# A nanobody interface with translation initiation factor IF-1

The target is bacterial translation initiation factor IF-1: MVKEGVLERDGEVLEALPAGFFKVKLKDIETLIRCKKSGKMNQSHISIISGDWVKVEVNQYDMAQGRIVYRYNDYKNQQQHAVAAA

The starting nanobody, numbered sequentially along its chain, is: QVQLVESGGGLVQAGDSLRLACAASGITSRILDMGWFRQAPGKEREYIARINVLFGDTYYADSVKGRYTISRDNAKNTAYLQMNSLKPEDTANYYCAALLPSLGRFRPDSFAYWGQGTQVTVSS

Here is the predicted structure of the unmutated complex.
């Protein structure tokens, strides 16, 4: 269950864009959206660079806007454990 | 609510080119990608091509790579599929689709809106 109009997805940061935005490729759907760091991540001084894996909140009512809420440290190893029996 | 109107299908000869268009109307600000699929009689629906609305990046199925080109006119909310070097095996009903997020889960196969389909028939 997600909040109204907000979906959570994992994605890969492809590049930093002007004005603090990021181009993010969503994992499962593999489309591109534009994202900004959450206020919490800014308060924690978390840096985002190309190649990072992140969790984003996507606003279905404004498709160009997503919010990065978490940066994974070792996404591939975490995912290998999660999908072992597939 | 999004509505998709396809045009450009028809009967052509092998080796011909054909350009399909898909005009989107309604609440188009919610569209992530526009794409094309096709379905021949007795076969499963086949993904062909997709274009990202925001950045313009394009993706193609291996079966049509090099022969088909997807493009978009952002001002008209219209996606185009240029099909070159058509073969009889390209005969199918061609569908435009719009990818939108839905409440709940994103799924790779969850295109929310579809056009009516336009028939492309390639004779030898």
């Amino acid at each position: 269950m997600v909040k109204e109009g907000v979906l959570e997805r994992d994605g890969e940061v492809l590049e930093a864009l002007p004005a603090g935005f990021f181009k993010v490729k969503l994992k499962d759907i593999e489309t591109l959206i534009r994202c900004k760091k959450s206020g919490k991540m800014n308060q924690s001084h978390i840096s985002i660079i190309s190649g990072d894996w992140v969790k984003v909140e996507v606003n279905q009512y404004d498709m160009a806007q997503g919010r990065i809420v978490y940066r994974y440290n070792d996404y591939k190893n975490q995912q290998q454990h999660a999908v072992a029996a597939a | 609510q999004v509505q998709l109107v396809e045009s450009g299908g028809g009967l052509v000869q092998a080796g011909d080119s054909l350009r399909l268009a898909c005009a989107a109307s309604g609440i188009t600000s919610r569209i992530l990608d526009m794409g094309w699929f096709r379905q021949a009689p007795g076969k499963e629906r086949e993904y062909i091509a997709r274009i990202n609305v925001l950045f313009g990046d394009t993706y193609y199925a291996d079966s049509v790579k090099g022969r088909y080109t997807i493009s978009r006119d952002n001002a008209k909310n219209t996606a185009y599929l240029q099909m070159n070097s058509l073969k009889p095996e390209d005969t199918a009903n061609y569908y435009c689709a719009a990818l939108l997020p839905s409440l709940g889960r994103f799924r790779p196969d969850s295109f929310a809106y579809w056009g009516q389909g336009t028939q492309v028939t390639v004779s030898s």

All structures here are computed models, and the binding outcomes are predicted from them rather than measured.

## The CDR2 and CDR3 surfaces

Round 1 changes Phe55 to Leu in CDR2 and Leu99 to Ile in CDR3, which makes for a far worse predicted binder. Phe55 spreads across target Leu17, Lys23, Leu32, Ile33 and Arg34, whereas leucine misses Leu17 and Arg34, suggesting that this patch needs a broad ring. Ile99 also loses a faint contact with target Ile29 and Thr31.

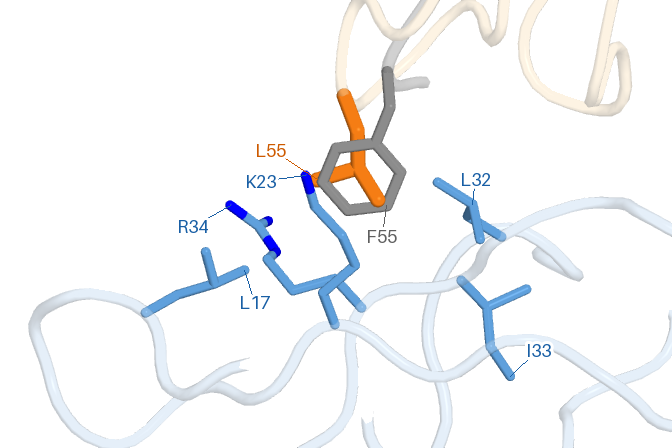
Phe55 to Leu beside target Leu17, Lys23 and Arg34, with the old side chain gray, the new one orange and target residues blue. These views use one predicted model apiece and draw its polar contacts as dashes; the text counts only contacts that most of the models share.

In round 2, Asn52 to Arg in CDR2 with Leu99 to Tyr is expected to leave the nanobody much less able to bind. Asn52 hydrogen-bonds to target Thr31 and the backbone of target Leu32. The variant cannot be placed reliably, perhaps because the larger side chains crowd this strand.

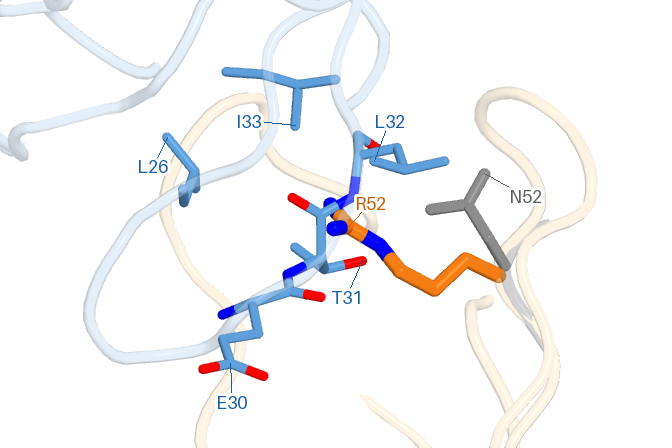
Asn52 to Arg, laid onto the earlier pose, near target Thr31 and Leu32.

Round 3 pairs Leu103 to Phe with Phe106 to Gly in CDR3, and is predicted to improve binding. Phe103 gives up a backbone hydrogen bond to target Gln60 but still rests against it and reaches target Leu7. Gly106 abandons target Leu7 and Arg9, so one ring appears to take over from another at Leu7. Both mutations are carried forward.

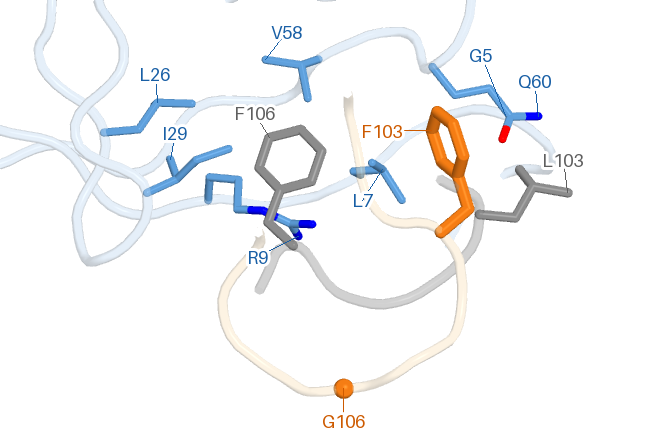
Leu103 to Phe and Phe106 to Gly near target Leu7, Arg9 and Gln60.

With Asp57 to Thr in CDR2 and Pro108 to Ala in CDR3, the round 4 variant is predicted to bind more weakly than the best design so far. Uncharged threonine still touches target Leu32 but forfeits the salt bridge to target Lys23, a plausible cost. Ala108 also loosens a contact with target Asp28.

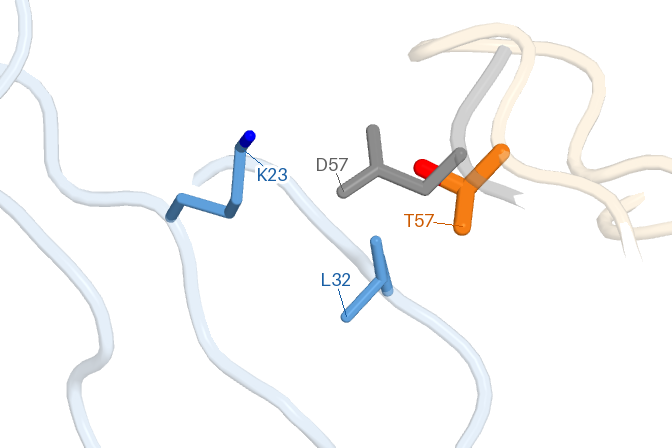
Asp57 to Thr beside target Lys23 and Leu32.

Introduced in round 5, Leu54 to Met in CDR2 and Asp109 to His in CDR3 are a setback for predicted binding. Met54 keeps target Arg34 and trades Ile33 for Ala64, while His109 settles more firmly against target Ile29. The contacts do not readily explain the decline.

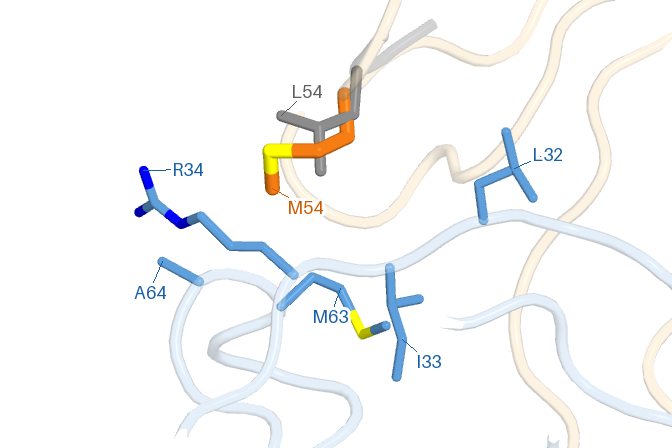
Leu54 to Met near target Ile33, Arg34 and Ala64.

## CDR1 and the target loop around Met63

In round 6, Leu32 to Met and Asp33 to Lys, both in CDR1, greatly weaken computed binding. Binder Leu32 lies against target Thr31 and Met63, and Asp33 hydrogen-bonds to that threonine. No dependable complex emerges, possibly because a long, positive lysine cannot replace a short hydrogen-bond acceptor.

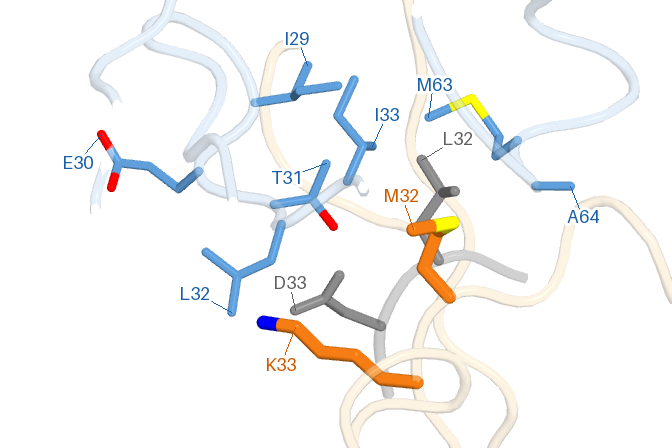
Leu32 to Met and Asp33 to Lys near target Thr31 and Met63.

Round 7, Arg30 to Tyr in CDR1 with Leu54 to Val, makes for an essentially unchanged predicted binder and is not retained. Tyr30 preserves the hydrogen bond to the backbone of target Gln60 and adds contact with Met63. Val54 touches the same target residues as Met54 did, so the shift from Ile33 to Ala64 seems tolerable.

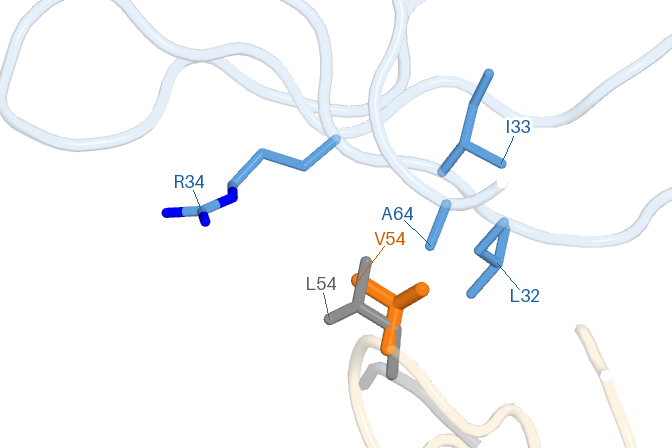
Leu54 to Val near target Ile33, Arg34 and Ala64.

In round 8, Pro101 to Val with Phe103 to Ile in CDR3 is expected to leave the nanobody better able to bind. The positions exchange partners: residue 101 moves from target Met63 to Leu7, and residue 103 from target Leu7 and Gln60 to Met63. Binder Ser29 gains hydrogen bonds to the backbone of target Tyr61 and Met63, and Arg30 now touches Met63. The branched hydrophobic pair may let both loops sit more snugly, and it is carried forward.

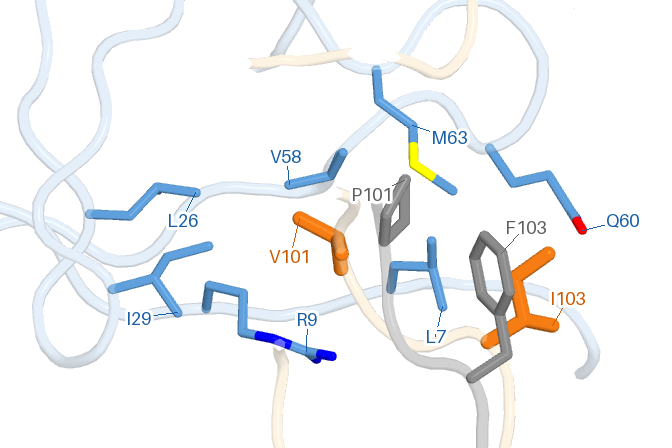
Pro101 to Val and Phe103 to Ile near target Leu7, Gln60 and Met63.

## The target strand at Thr31 and Leu32

Round 9 combines Asp33 to Tyr with Asn52 to Leu, which is predicted to impair binding severely. Both original side chains hydrogen-bond to target Thr31. A bulky ring and a nonpolar leucine are unlikely to reproduce that arrangement, and the variant's position is uncertain.

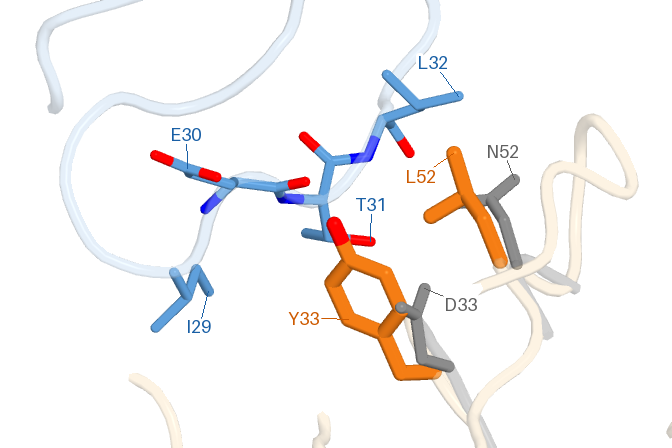
Asn52 to Leu and Asp33 to Tyr, laid onto the earlier pose, near target Thr31 and Leu32.

With Asn52 to Phe and Val101 to Asp, the round 10 variant is expected to bind far more weakly. It has no trustworthy placement. Phenylalanine cannot supply asparagine's hydrogen bonds, and aspartate puts a charge where valine met target Leu7, so either could be responsible.

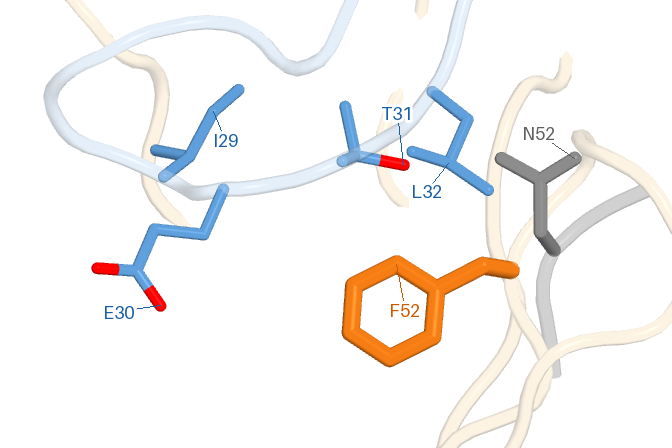
Asn52 to Phe, laid onto the earlier pose, near target Thr31 and Leu32.

In round 11, Asp33 to Gly with Tyr59 to Trp in CDR2 is a large setback for predicted binding. Glycine drops the hydrogen bond to target Thr31, and Trp59 loses a marginal contact with target Leu32. Binder Arg50 also releases the backbone of target Ile29, suggesting wider loosening.

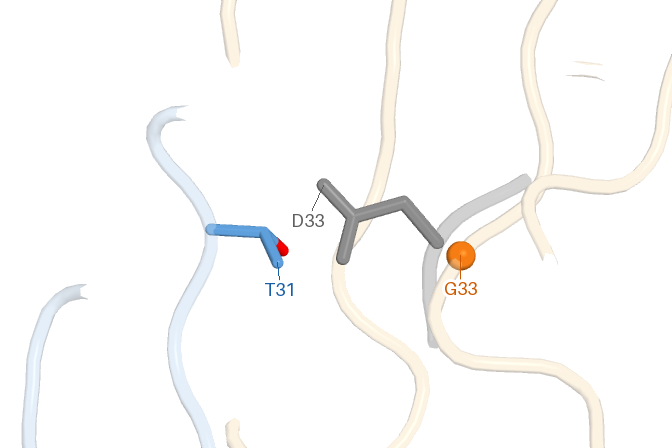
Asp33 to Gly beside target Thr31.

Round 12 joins Asn52 to Leu with Val101 to Pro, sharply weakening computed binding. The complex cannot be modelled reliably. Proline undoes a mutation that reached target Leu7, but earlier designs accommodated it, so the loss of Asn52's hydrogen bonds is the likelier cause.

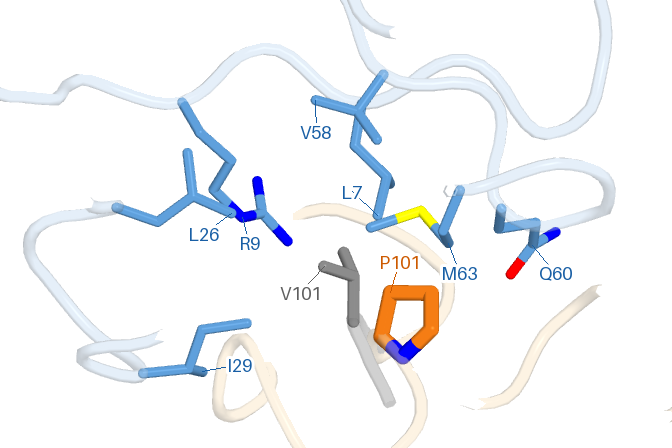
Val101 to Pro near target Leu7 and Met63.

Asp33 to Asn with Leu99 to Ser, in round 13, makes for a far worse predicted binder. No convincing complex forms. Asparagine keeps aspartate's shape without its charge, while serine removes the hydrophobic bulk that now rests on target Ile29 and Thr31; their effects cannot be separated.

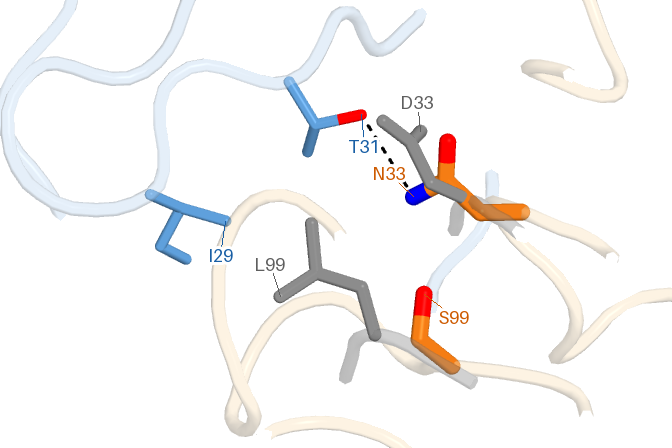
Leu99 to Ser and Asp33 to Asn near target Ile29 and Thr31.

In round 14, Asn52 to Asp with Ile103 to Leu is expected to leave the nanobody much less able to bind. Its placement is again uncertain. Leucine could in principle cover target Met63 as isoleucine does, but aspartate lacks the amide donor that asparagine may need at target Thr31 and Leu32.

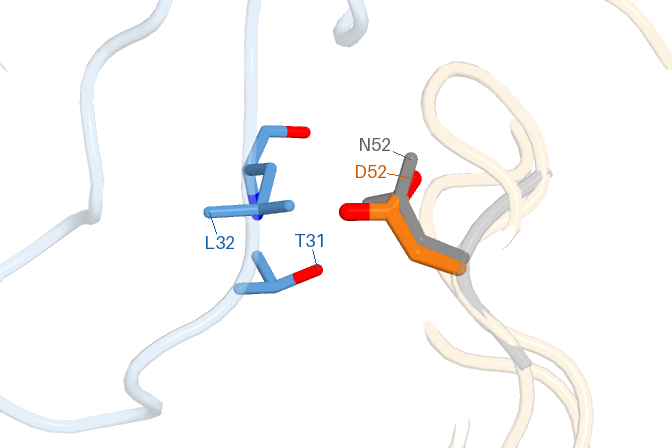
Asn52 to Asp, laid onto the earlier pose, beside target Thr31 and Leu32.

Round 15 combines Asp33 to Gly with Asn52 to Asp and is predicted to impair binding greatly. Both hydrogen-bonding partners of target Thr31 change, and no reliable complex results. A carboxylate at 52 apparently cannot stand in for the one removed at 33.

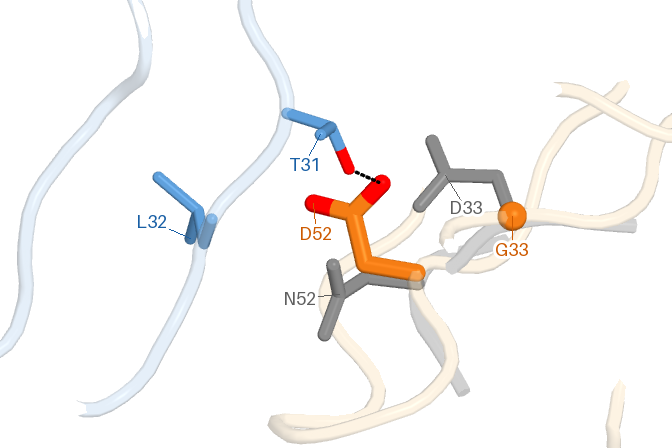
Asn52 to Asp and Asp33 to Gly beside target Thr31 and Leu32.

With Leu32 to Thr and Asn52 to Tyr, the round 16 variant is predicted to bind far more weakly than the best design so far. Binder Thr32 gains a hydrogen bond to target Thr31 but loses target Ala64. Tyr52 leans on target Thr31 and Leu32 without hydrogen bonding, and binder Ser29 loses its backbone partners. Nonpolar contact seems a poor substitute for asparagine's bonds.

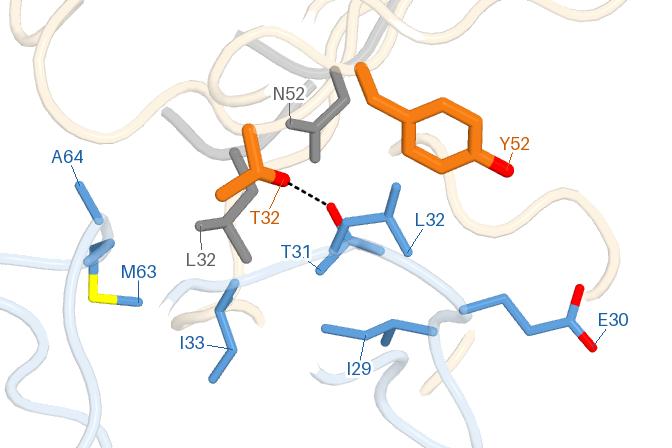
Leu32 to Thr and Asn52 to Tyr near target Thr31, Leu32 and Ala64.

## The flanking contacts of CDR1 and CDR3

In round 17, Ser29 to Arg in CDR1 with Asp33 to Val is a major setback for predicted binding. Arg29 only grazes target Tyr61 to Met63, where serine bonded to the backbone, and Val33 touches target Thr31 without a hydrogen bond. New contacts from binder Val101 to target Arg9 and Ile29 apparently do not compensate.

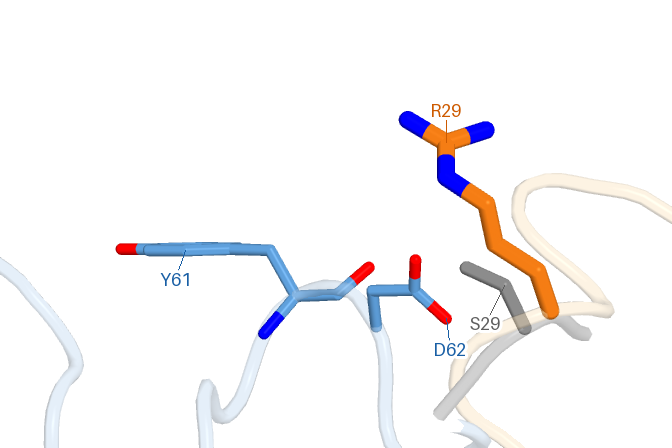
Ser29 to Arg beside target Tyr61 and Asp62.

Round 18, Arg30 to Ser with Leu100 to Phe in CDR3, greatly weakens computed binding. Ser30 touches target Tyr61 but loses Met63 and the Gln60 backbone, both of which arginine and tyrosine reach, suggesting that length matters. Phe100 also loses a slight contact with target Ile29 and Met63.

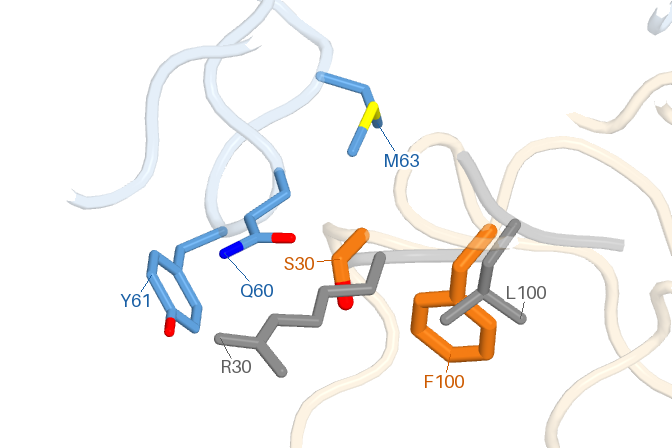
Arg30 to Ser and Leu100 to Phe near target Gln60, Tyr61 and Met63.

In round 19, Leu99 to Thr with Ser102 to Arg in CDR3 makes for a far worse predicted binder. Thr99 leaves target Ile29 and Thr31. Arg102 merely brushes target Leu7 and loses the backbone hydrogen bond that Ser102 makes to target Arg9, perhaps through repulsion between like charges.

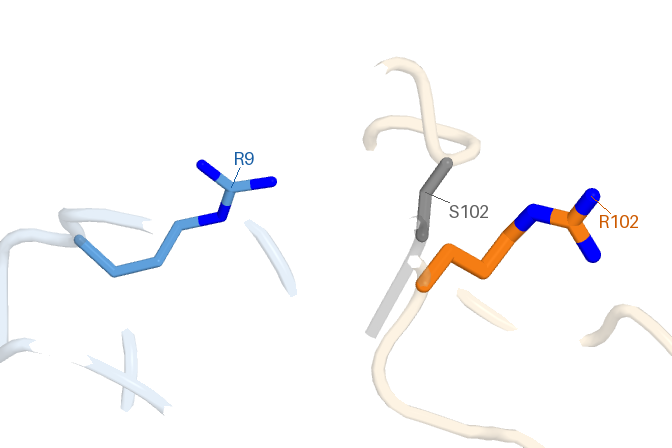
Ser102 to Arg beside target Arg9.

## The interface as a whole

The best design overall comes from round 8 and carries Pro101 to Val, Leu103 to Ile and Phe106 to Gly. It is predicted to bind far better than the starting nanobody, with a confidently modelled interface.

Its sequence is: QVQLVESGGGLVQAGDSLRLACAASGITSRILDMGWFRQAPGKEREYIARINVLFGDTYYADSVKGRYTISRDNAKNTAYLQMNSLKPEDTANYYCAALLVSIGRGRPDSFAYWGQGTQVTVSS

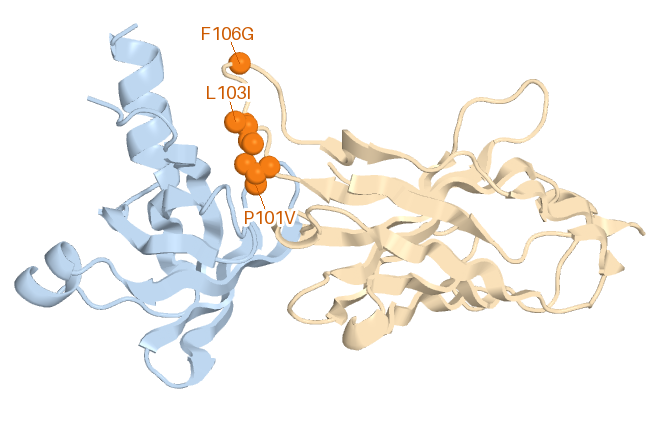
The final complex, with the target pale blue, the binder pale orange and the side chains that differ from the start as orange spheres.

The predictions favor a precise polar center, with binder Asp33 and Asn52 bonded to target Thr31 and Asn52 also to the backbone of target Leu32. Every variant altering either position fares far worse, even with near matches in shape, although all mutations come in pairs and none is isolated.

Around this center, the models favor a broad aromatic residue at binder position 55, an acid at 57 facing target Lys23, and leucines at 32 and 99 flanking target Thr31. The target loop from Gln60 to Met63 appears to suit a small polar residue at 29 and a long hydrogen-bond donor at 30. CDR3 does best with branched hydrophobic residues at 101 and 103, covering target Leu7 and Met63, alongside Gly106, while Ser102 and Asp109 engage target Arg9. The predictions argue against shrinking the side chains at 30, 55 and 99, placing a positive charge beside target Arg9, or trading the central hydrogen bonds for bulk.